User: What surface does this 63-residue minibinder cover on its target, a DUF1850 domain-containing protein from Pseudomonadota?

Target: MIWKRGRALLPALSLCLSLGDFGSHAFAEGTGGTSPSVAGNHAWLEVHDDDQRRIVSLPMSAGQSWCLVWNHSVEGFPVHDCYRNRAGHMVLERSHQPDYAAGLGPVLGRGEARSDGAGGYWIENIDEPVADNRYLLRVGSPKVNHRLVKGDILISLSELAAGERVQISLRVERESSQ

Starting binder: MNLTKKQVLFFIEMFEQIIGRDRPAKALKKLFKKLKKLKKQGKMTKDDKEAYQEFLDNFDIDE

Backbone model:
Amino acid sequence: MIWKRGRALLPALSLCLSLGDFGSHAFAEGTGGTSPSVAGNHAWLEVHDDDQRRIVSLPMSAGQSWCLVWNHSVEGFPVHDCYRNRAGHMVLERSHQPDYAAGLGPVLGRGEARSDGAGGYWIENIDEPVADNRYLLRVGSPKVNHRLVKGDILISLSELAAGERVQISLRVERESSQ
Amino acid sequence: MNLTKKQVLFFIEMFEQIIGRDRPAKALKKLFKKLKKLKKQGKMTKDDKEAYQEFLDNFDIDE
Repeated sequence: MIWKRGRALLPALSLCLSLGDFGSHAFAEGTGGTSPSVAGNHAWLEVHDDDQRRIVSLPMSAGQSWCLVWNHSVEGFPVHDCYRNRAGHMVLERSHQPDYAAGLGPVLGRGEARSDGAGGYWIENIDEPVADNRYLLRVGSPKVNHRLVKGDILISLSELAAGERVQISLRVERESSQ
Repeated sequence: MNLTKKQVLFFIEMFEQIIGRDRPAKALKKLFKKLKKLKKQGKMTKDDKEAYQEFLDNFDIDE
């Protein structure tokens, strides 16, 4: 099963692991330093645009979390994928999805589903590490409004880079004595 | 829109937008396996056929 849209050659769905190869290969130019990570205390969530320019840099020390939020185009449901800096590693922990996605049970592979009582459900305790602390996002239109949320801070990627492919990464620095 | 078709469209959109994540691909794989099993058994409903058509429209499938 091969994705038809021509943006990337995807193997048959049974062989979809090659998507990780895109991420790893495209991001090999990341950090050059080998520093002792002390629980990821000095870390930033970064977004680089298609020209490798850094368009977002947000403090994201160990134990802190953020969500990628967007409006799904079918019904406008605000989907949340929430991550945490867990000891220097980007980990997907929770996701908020519409109830019609909940009927897939173990197809999601991880976590426990809990209804929110209002047409959606949370998948908790996903605990899925993101390979190399980075992934690619094809940024949607202003209607989709891909946005990064950390507490009261909201950064709209769709306002910055709609239609672009961006890299979202957790960068951990070696200065652990602060 | 029928439930199965909504599910397929939801994960197709996630699959297109977020590259390098396992969950959308795993969800699509499971949905496709379910529909393909129903097709082999001759038990596809109209709703199942509509959902299966979304796979045909978005993926090249060797049958």

Expert: It covers several strands, their neighbouring loops and a short helix. The binder's first helix lies across target Trp70, His72 and Tyr100, the following loop runs beside target Leu136, and its tail pairs with the target's N-terminus. All structures and binding outcomes here are computed predictions, not experimental measurements.

User: Would F10G, I19Q and D60E in the binder tighten or loosen its grip?

Expert: Loosen it, by prediction. Binder Phe10 nestles among target His72, Val79, Gln97, Pro98, Tyr100 and Ala101, while Ile19 and Asp60 form backbone hydrogen bonds with target Leu136 and Ile2, respectively. The candidate has no reliable placement. Glycine plausibly leaves the ring's pocket empty, though the mutations cannot be separated. The start remains the running best.

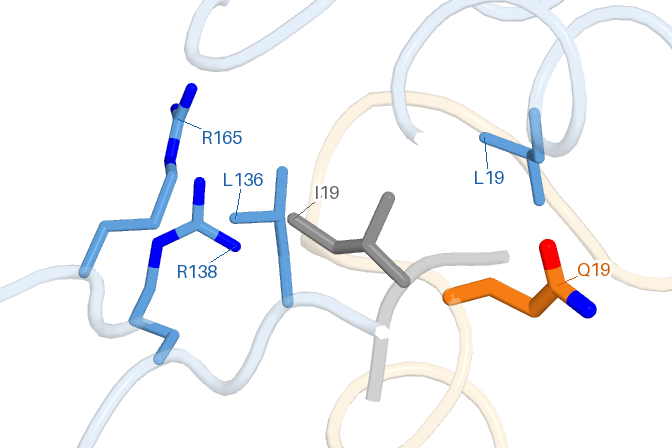
I19Q, laid onto the earlier pose near target Leu136 and Arg165, with the old side chain gray, the new orange and target residues blue. Throughout, dashed lines are the polar contacts of just the one model drawn; the text goes by what most predictions agree on, which may be fewer bonds.

User: How would L28M, K30Y and I61L change engagement with the target?

Expert: They are predicted to weaken it. Binder Leu28 has no consistent partner, Lys30 rests on target Val107, and Ile61 on target Met1. The candidate's position is uncertain, so contacts do not explain the loss.

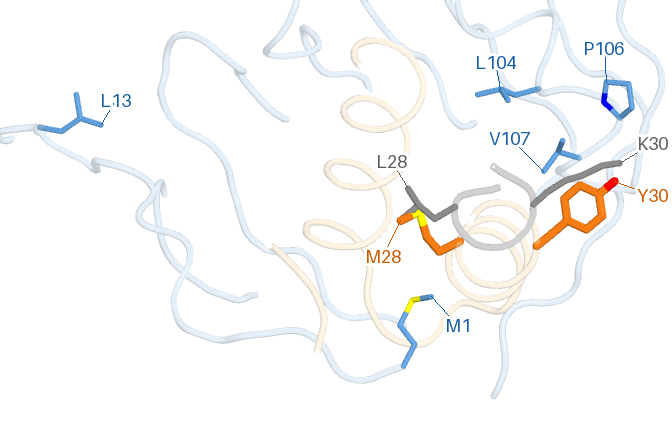
K30Y and L28M, with target Met1, Leu104 and Val107.

User: My colleague thinks M14K, I19F and F55L bind more poorly than the running best. Is that true?

Expert: Yes, predicted binding is far poorer. Binder Met14, Ile19 and Phe55 originally meet target Trp70, Leu136 and Met1, respectively, and no dependable arrangement replaces this. Burying lysine's charge could be costly, as could reshaping the other two hydrophobic contacts.

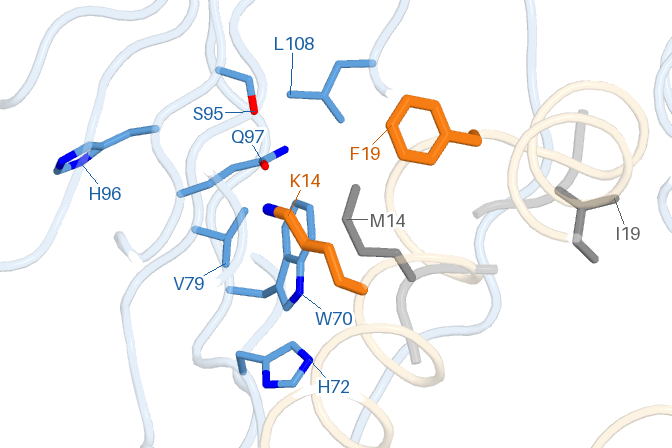
I19F and M14K, laid onto the earlier pose, with target Trp70, His72 and Val79.

User: Would L3K, E16V and Q17M tighten or loosen the grip?

Expert: Tighten it, the prediction says, making this the running best. Binder Lys3 keeps leucine's contact with target Tyr100. Val16 gives up a salt bridge to target Arg5, stays against Trp3 and gains a hydrogen bond from its backbone to target Arg138. Met17 loses glutamine's hydrogen bonds to target Trp70 and His146, but still touches His146 and pairs with the Arg138 backbone. Nonpolar side chains may suit these aromatic surroundings, though no single mutation can take credit.

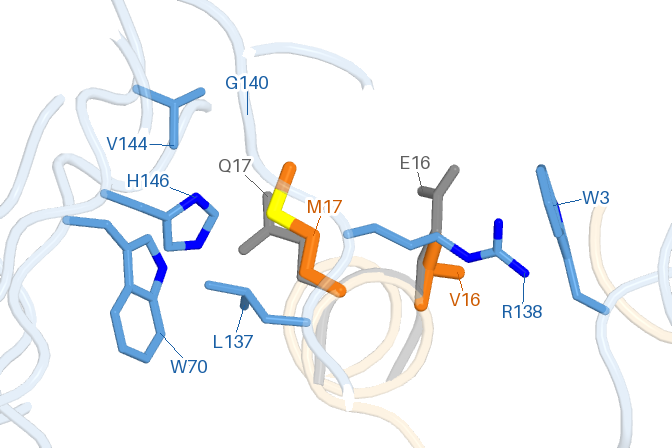
Q17M and E16V, with target Trp3, Trp70, Arg138 and His146.

User: How would adding F11Y, G20D and F55L change engagement?

Expert: Modelled engagement weakens greatly. In the running best, Phe11 lies against target Ala101 and Leu104, Phe55 meets target Met1, and Gly20 has no regular contact. The candidate finds no convincing position, leaving it unclear whether the hydroxyl, the charge or the lost ring matters.

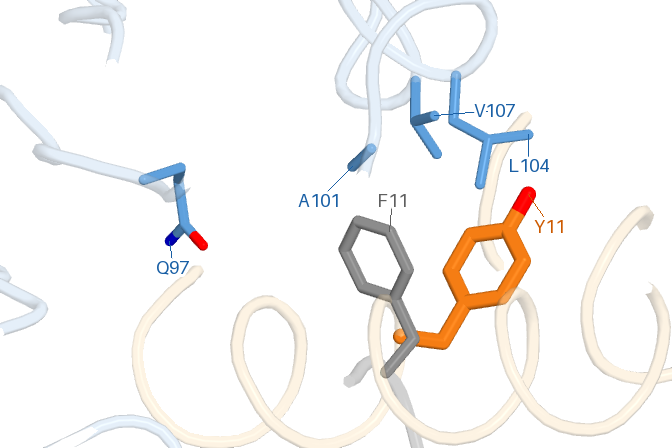
F11Y, with target Ala101 and Leu104.

User: Do K6V, I18W and L56Q bind more poorly, as my colleague thinks?

Expert: Yes, far more poorly in the prediction. Valine cannot keep binder Lys6's salt bridge to target Glu75, and tryptophan may fit badly where Ile18 meets target Trp70 and Tyr135. Binder Leu56 bonds to target Lys4 through its backbone, which glutamine could also do. Without a trustworthy placement, the cause stays open.

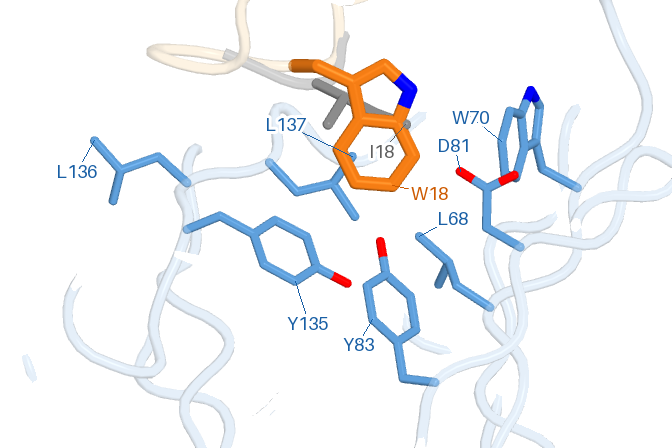
I18W, with target Trp70, Asp81 and Tyr135.

User: Would E13D and I19M tighten or loosen the grip?

Expert: They are expected to loosen it greatly. Binder Glu13 hydrogen-bonds to target His72 and Ser73, whereas aspartate, one carbon shorter, hardly reaches them. Met19 keeps the backbone bond to target Leu136 but loses contact with Arg165. The binder shifts, and its Val16 loses the bond to target Arg138. Shorter reach at position 13 is a plausible contributor.

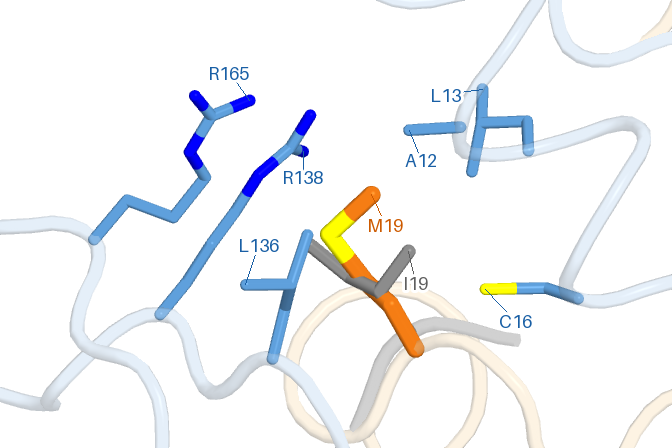
I19M, with target Leu136, Arg138 and Arg165.

User: How would F10H, V16I and R23Y change engagement?

Expert: They weaken predicted engagement. Binder His10 hydrogen-bonds to target His72 and Gln97 but loses much of phenylalanine's packing, including Val79, Pro98 and Tyr100. Ile16 loses valine's contact with target Trp3 and its bond to Arg138. Tyr23 settles on target Pro106, where arginine only grazes the surface. The new contacts apparently fail to repay the losses.

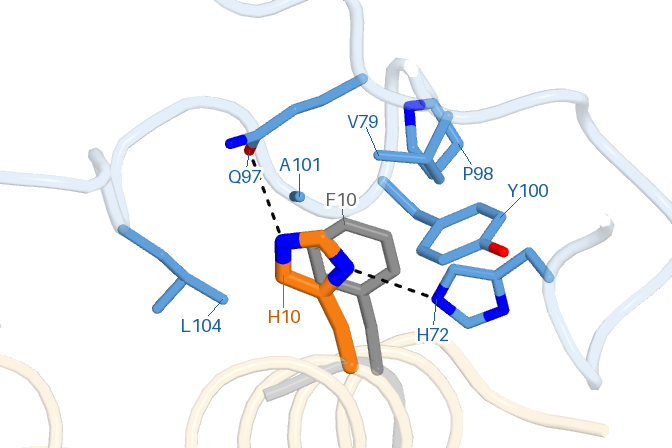
F10H, with target His72, Val79, Gln97 and Ala101.

User: My colleague expects poorer binding from K3E, F10L and M17Q. Do you agree?

Expert: Yes, computed binding is far poorer, with no settled placement. The mutations reverse a charge beside target Tyr100, remove the ring beside target His72 and restore glutamine near target His146. Leucine may underfill the pocket, but its effect is not isolated.

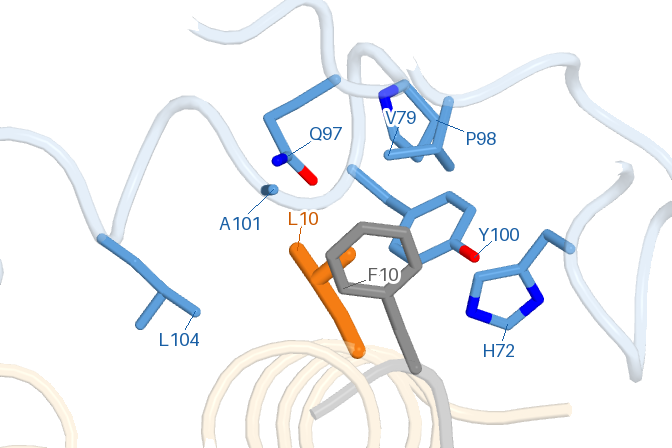
F10L, with target His72, Val79 and Tyr100.

User: Would E13D, I19F and R23D tighten or loosen the grip?

Expert: Loosen it sharply, by prediction, and the candidate cannot be placed reliably. Shortening binder Glu13 again threatens its bonds to target His72 and Ser73. Phe19 adds bulk where isoleucine meets target Leu136, and Asp23 puts an acid where arginine skims target Glu128. Any of these could contribute.

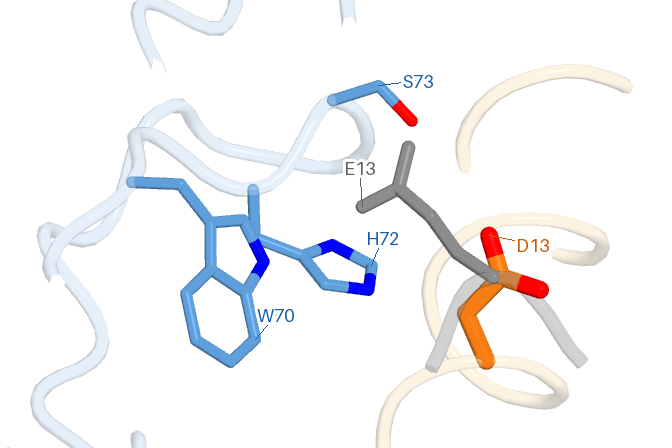
E13D, laid onto the earlier pose, with target Trp70, His72 and Ser73.

User: How would L28F and K30F change engagement?

Expert: They are expected to weaken it. In the binder's second helix, Phe28 reaches target Trp3, whereas leucine only brushes Met1. However, Phe30 loses lysine's contact with target Leu104, and binder Ile19 no longer rests against target Arg138. Extra aromatic bulk seems a poor trade here.

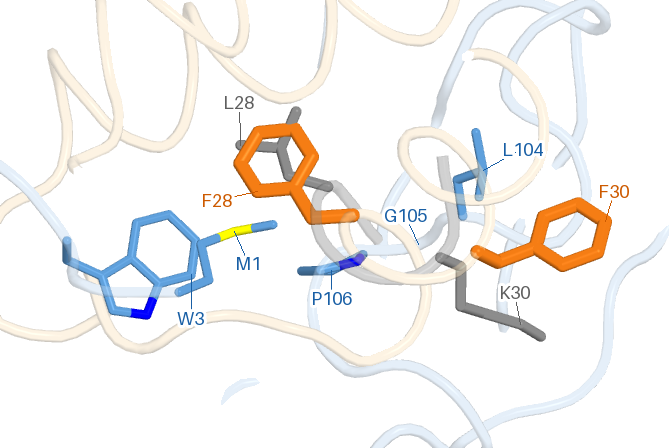
K30F and L28F, with target Met1, Trp3 and Leu104.

User: Is it true, as my colleague thinks, that I19P and G20D bind more poorly?

Expert: No, predicted binding is stronger, and this becomes the running best. Binder Pro19, lacking an amide hydrogen, loses the backbone bond to target Leu136. Asp20 now bonds to that residue's backbone and lies against target Tyr135, where glycine has no lasting contact. Binder Ile18 also gains target Leu137, although Val16 loses its bond to target Arg138. Together the mutations may stiffen the loop while relocating its attachment.

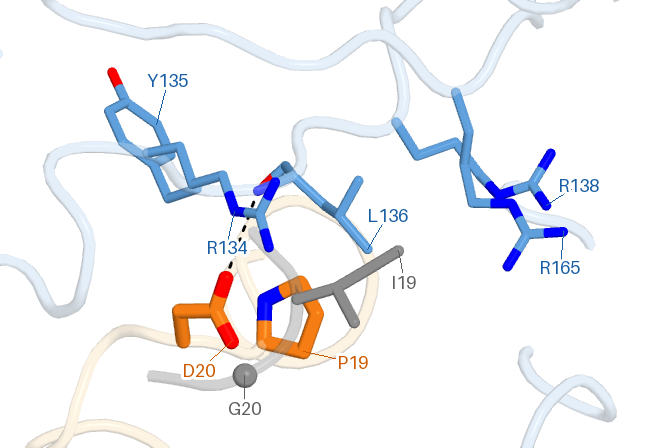
I19P and G20D, with target Tyr135, Leu136 and Arg138.

User: Would adding F10H, F11Y and D60E tighten or loosen the grip?

Expert: Loosen it greatly, as modelled. Binder His10 bonds to target His72 and Gln97 but again gives up Val79, Pro98 and Tyr100. Tyr11 keeps target Leu104 while losing Ala101, and Glu60 lets go of target Lys4. A smaller, polar ring at position 10 again looks costly.

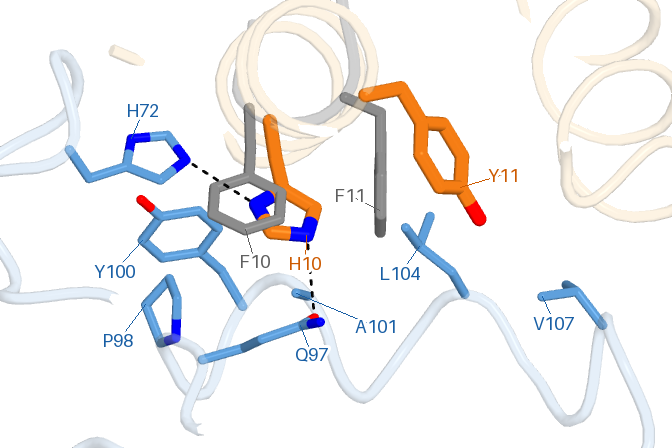
F10H and F11Y, with target His72, Gln97, Ala101 and Leu104.

User: How would F10H and F15Y change engagement?

Expert: Predicted engagement is much weaker. The binder shifts, with His10 bonding to target His72 and the Leu104 backbone while abandoning most of phenylalanine's pocket. Tyr15 bonds to the backbone of target Gly105, whereas Phe15 has no stable partner, but binder Lys3 loses target Tyr100. Added hydrogen bonds seem not to replace close packing.

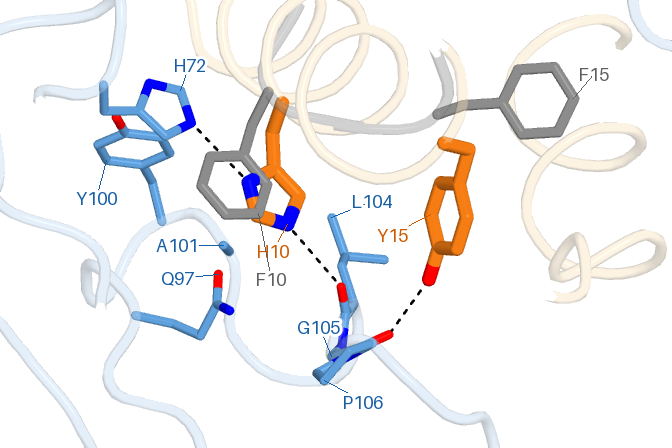
F10H and F15Y, with target His72, Leu104 and Gly105.

User: My colleague thinks F11Y, I18Y and D60E bind more poorly. What is your opinion?

Expert: They are predicted to bind more strongly, giving a new running best. Binder Tyr18 trades target Trp70 for Leu68, keeps Tyr135 and Leu137, and hydrogen-bonds to Asp81, suggesting that a ring with a hydroxyl suits this partly polar site. Tyr11 retains phenylalanine's packing and bonds to the backbone of target Ala101. Glu60 stays on target Lys4 and pairs backbones with Ile2. As the binder shifts, its Glu13 gains a bond to target Trp70 and Phe10 loses its backbone bond to target His72. F11Y and D60E also occur in losing candidates, so their individual value is uncertain.

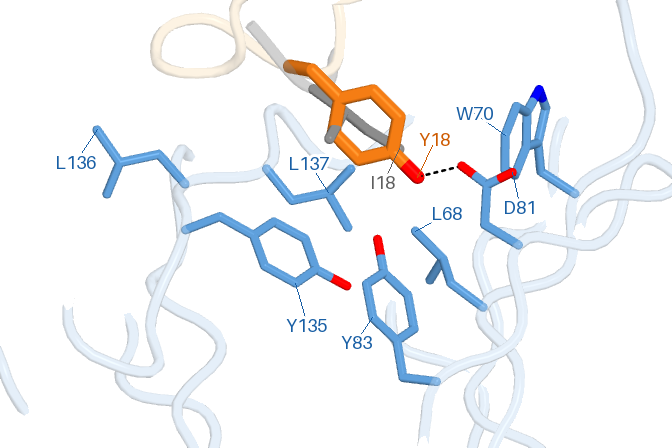
I18Y, with target Leu68, Asp81, Tyr135 and Leu137.

User: Which design is best overall?

Expert: The one carrying L3K, F11Y, E16V, Q17M, I18Y, I19P, G20D and D60E. It is predicted to bind far better than the start, with a confidently modelled interface.

Final binder: MNKTKKQVLFYIEMFVMYPDRDRPAKALKKLFKKLKKLKKQGKMTKDDKEAYQEFLDNFEIDE

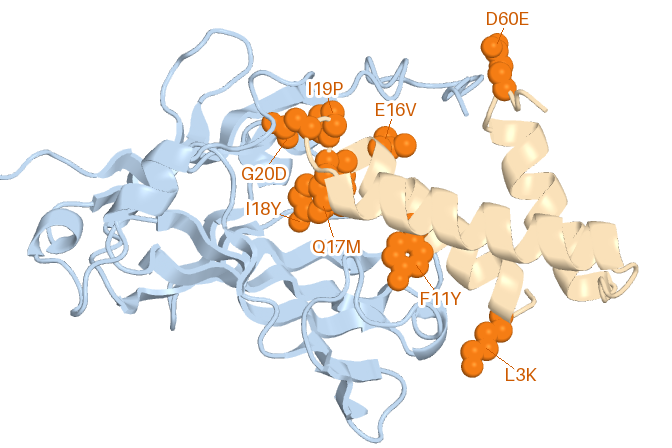
The final complex, with the target pale blue, the binder pale orange and side chains that differ from the start as orange spheres.

User: What does this target want from a binder?

Expert: The predictions favor a first helix with Phe10 filling the pocket by target Val79 and Pro98, Glu13 reaching target His72 and Ser73, and Lys6 pairing with target Glu75. Nonpolar Val16 and Met17 suit target Trp3 and His146, and Tyr11 fits against target Ala101. In the binder's loop, they favor Tyr18 reaching target Asp81, followed by Pro19 and Asp20 along target Leu136. The binder's tail holds the target's N-terminus through backbone bonds and hydrophobic Phe55, Phe59 and Ile61.

They disfavor candidates that replace binder Phe10, shorten Glu13, trim Phe55 to leucine or put an aromatic ring at position 30. Because the mutations come in groups, each single-position preference remains an inference.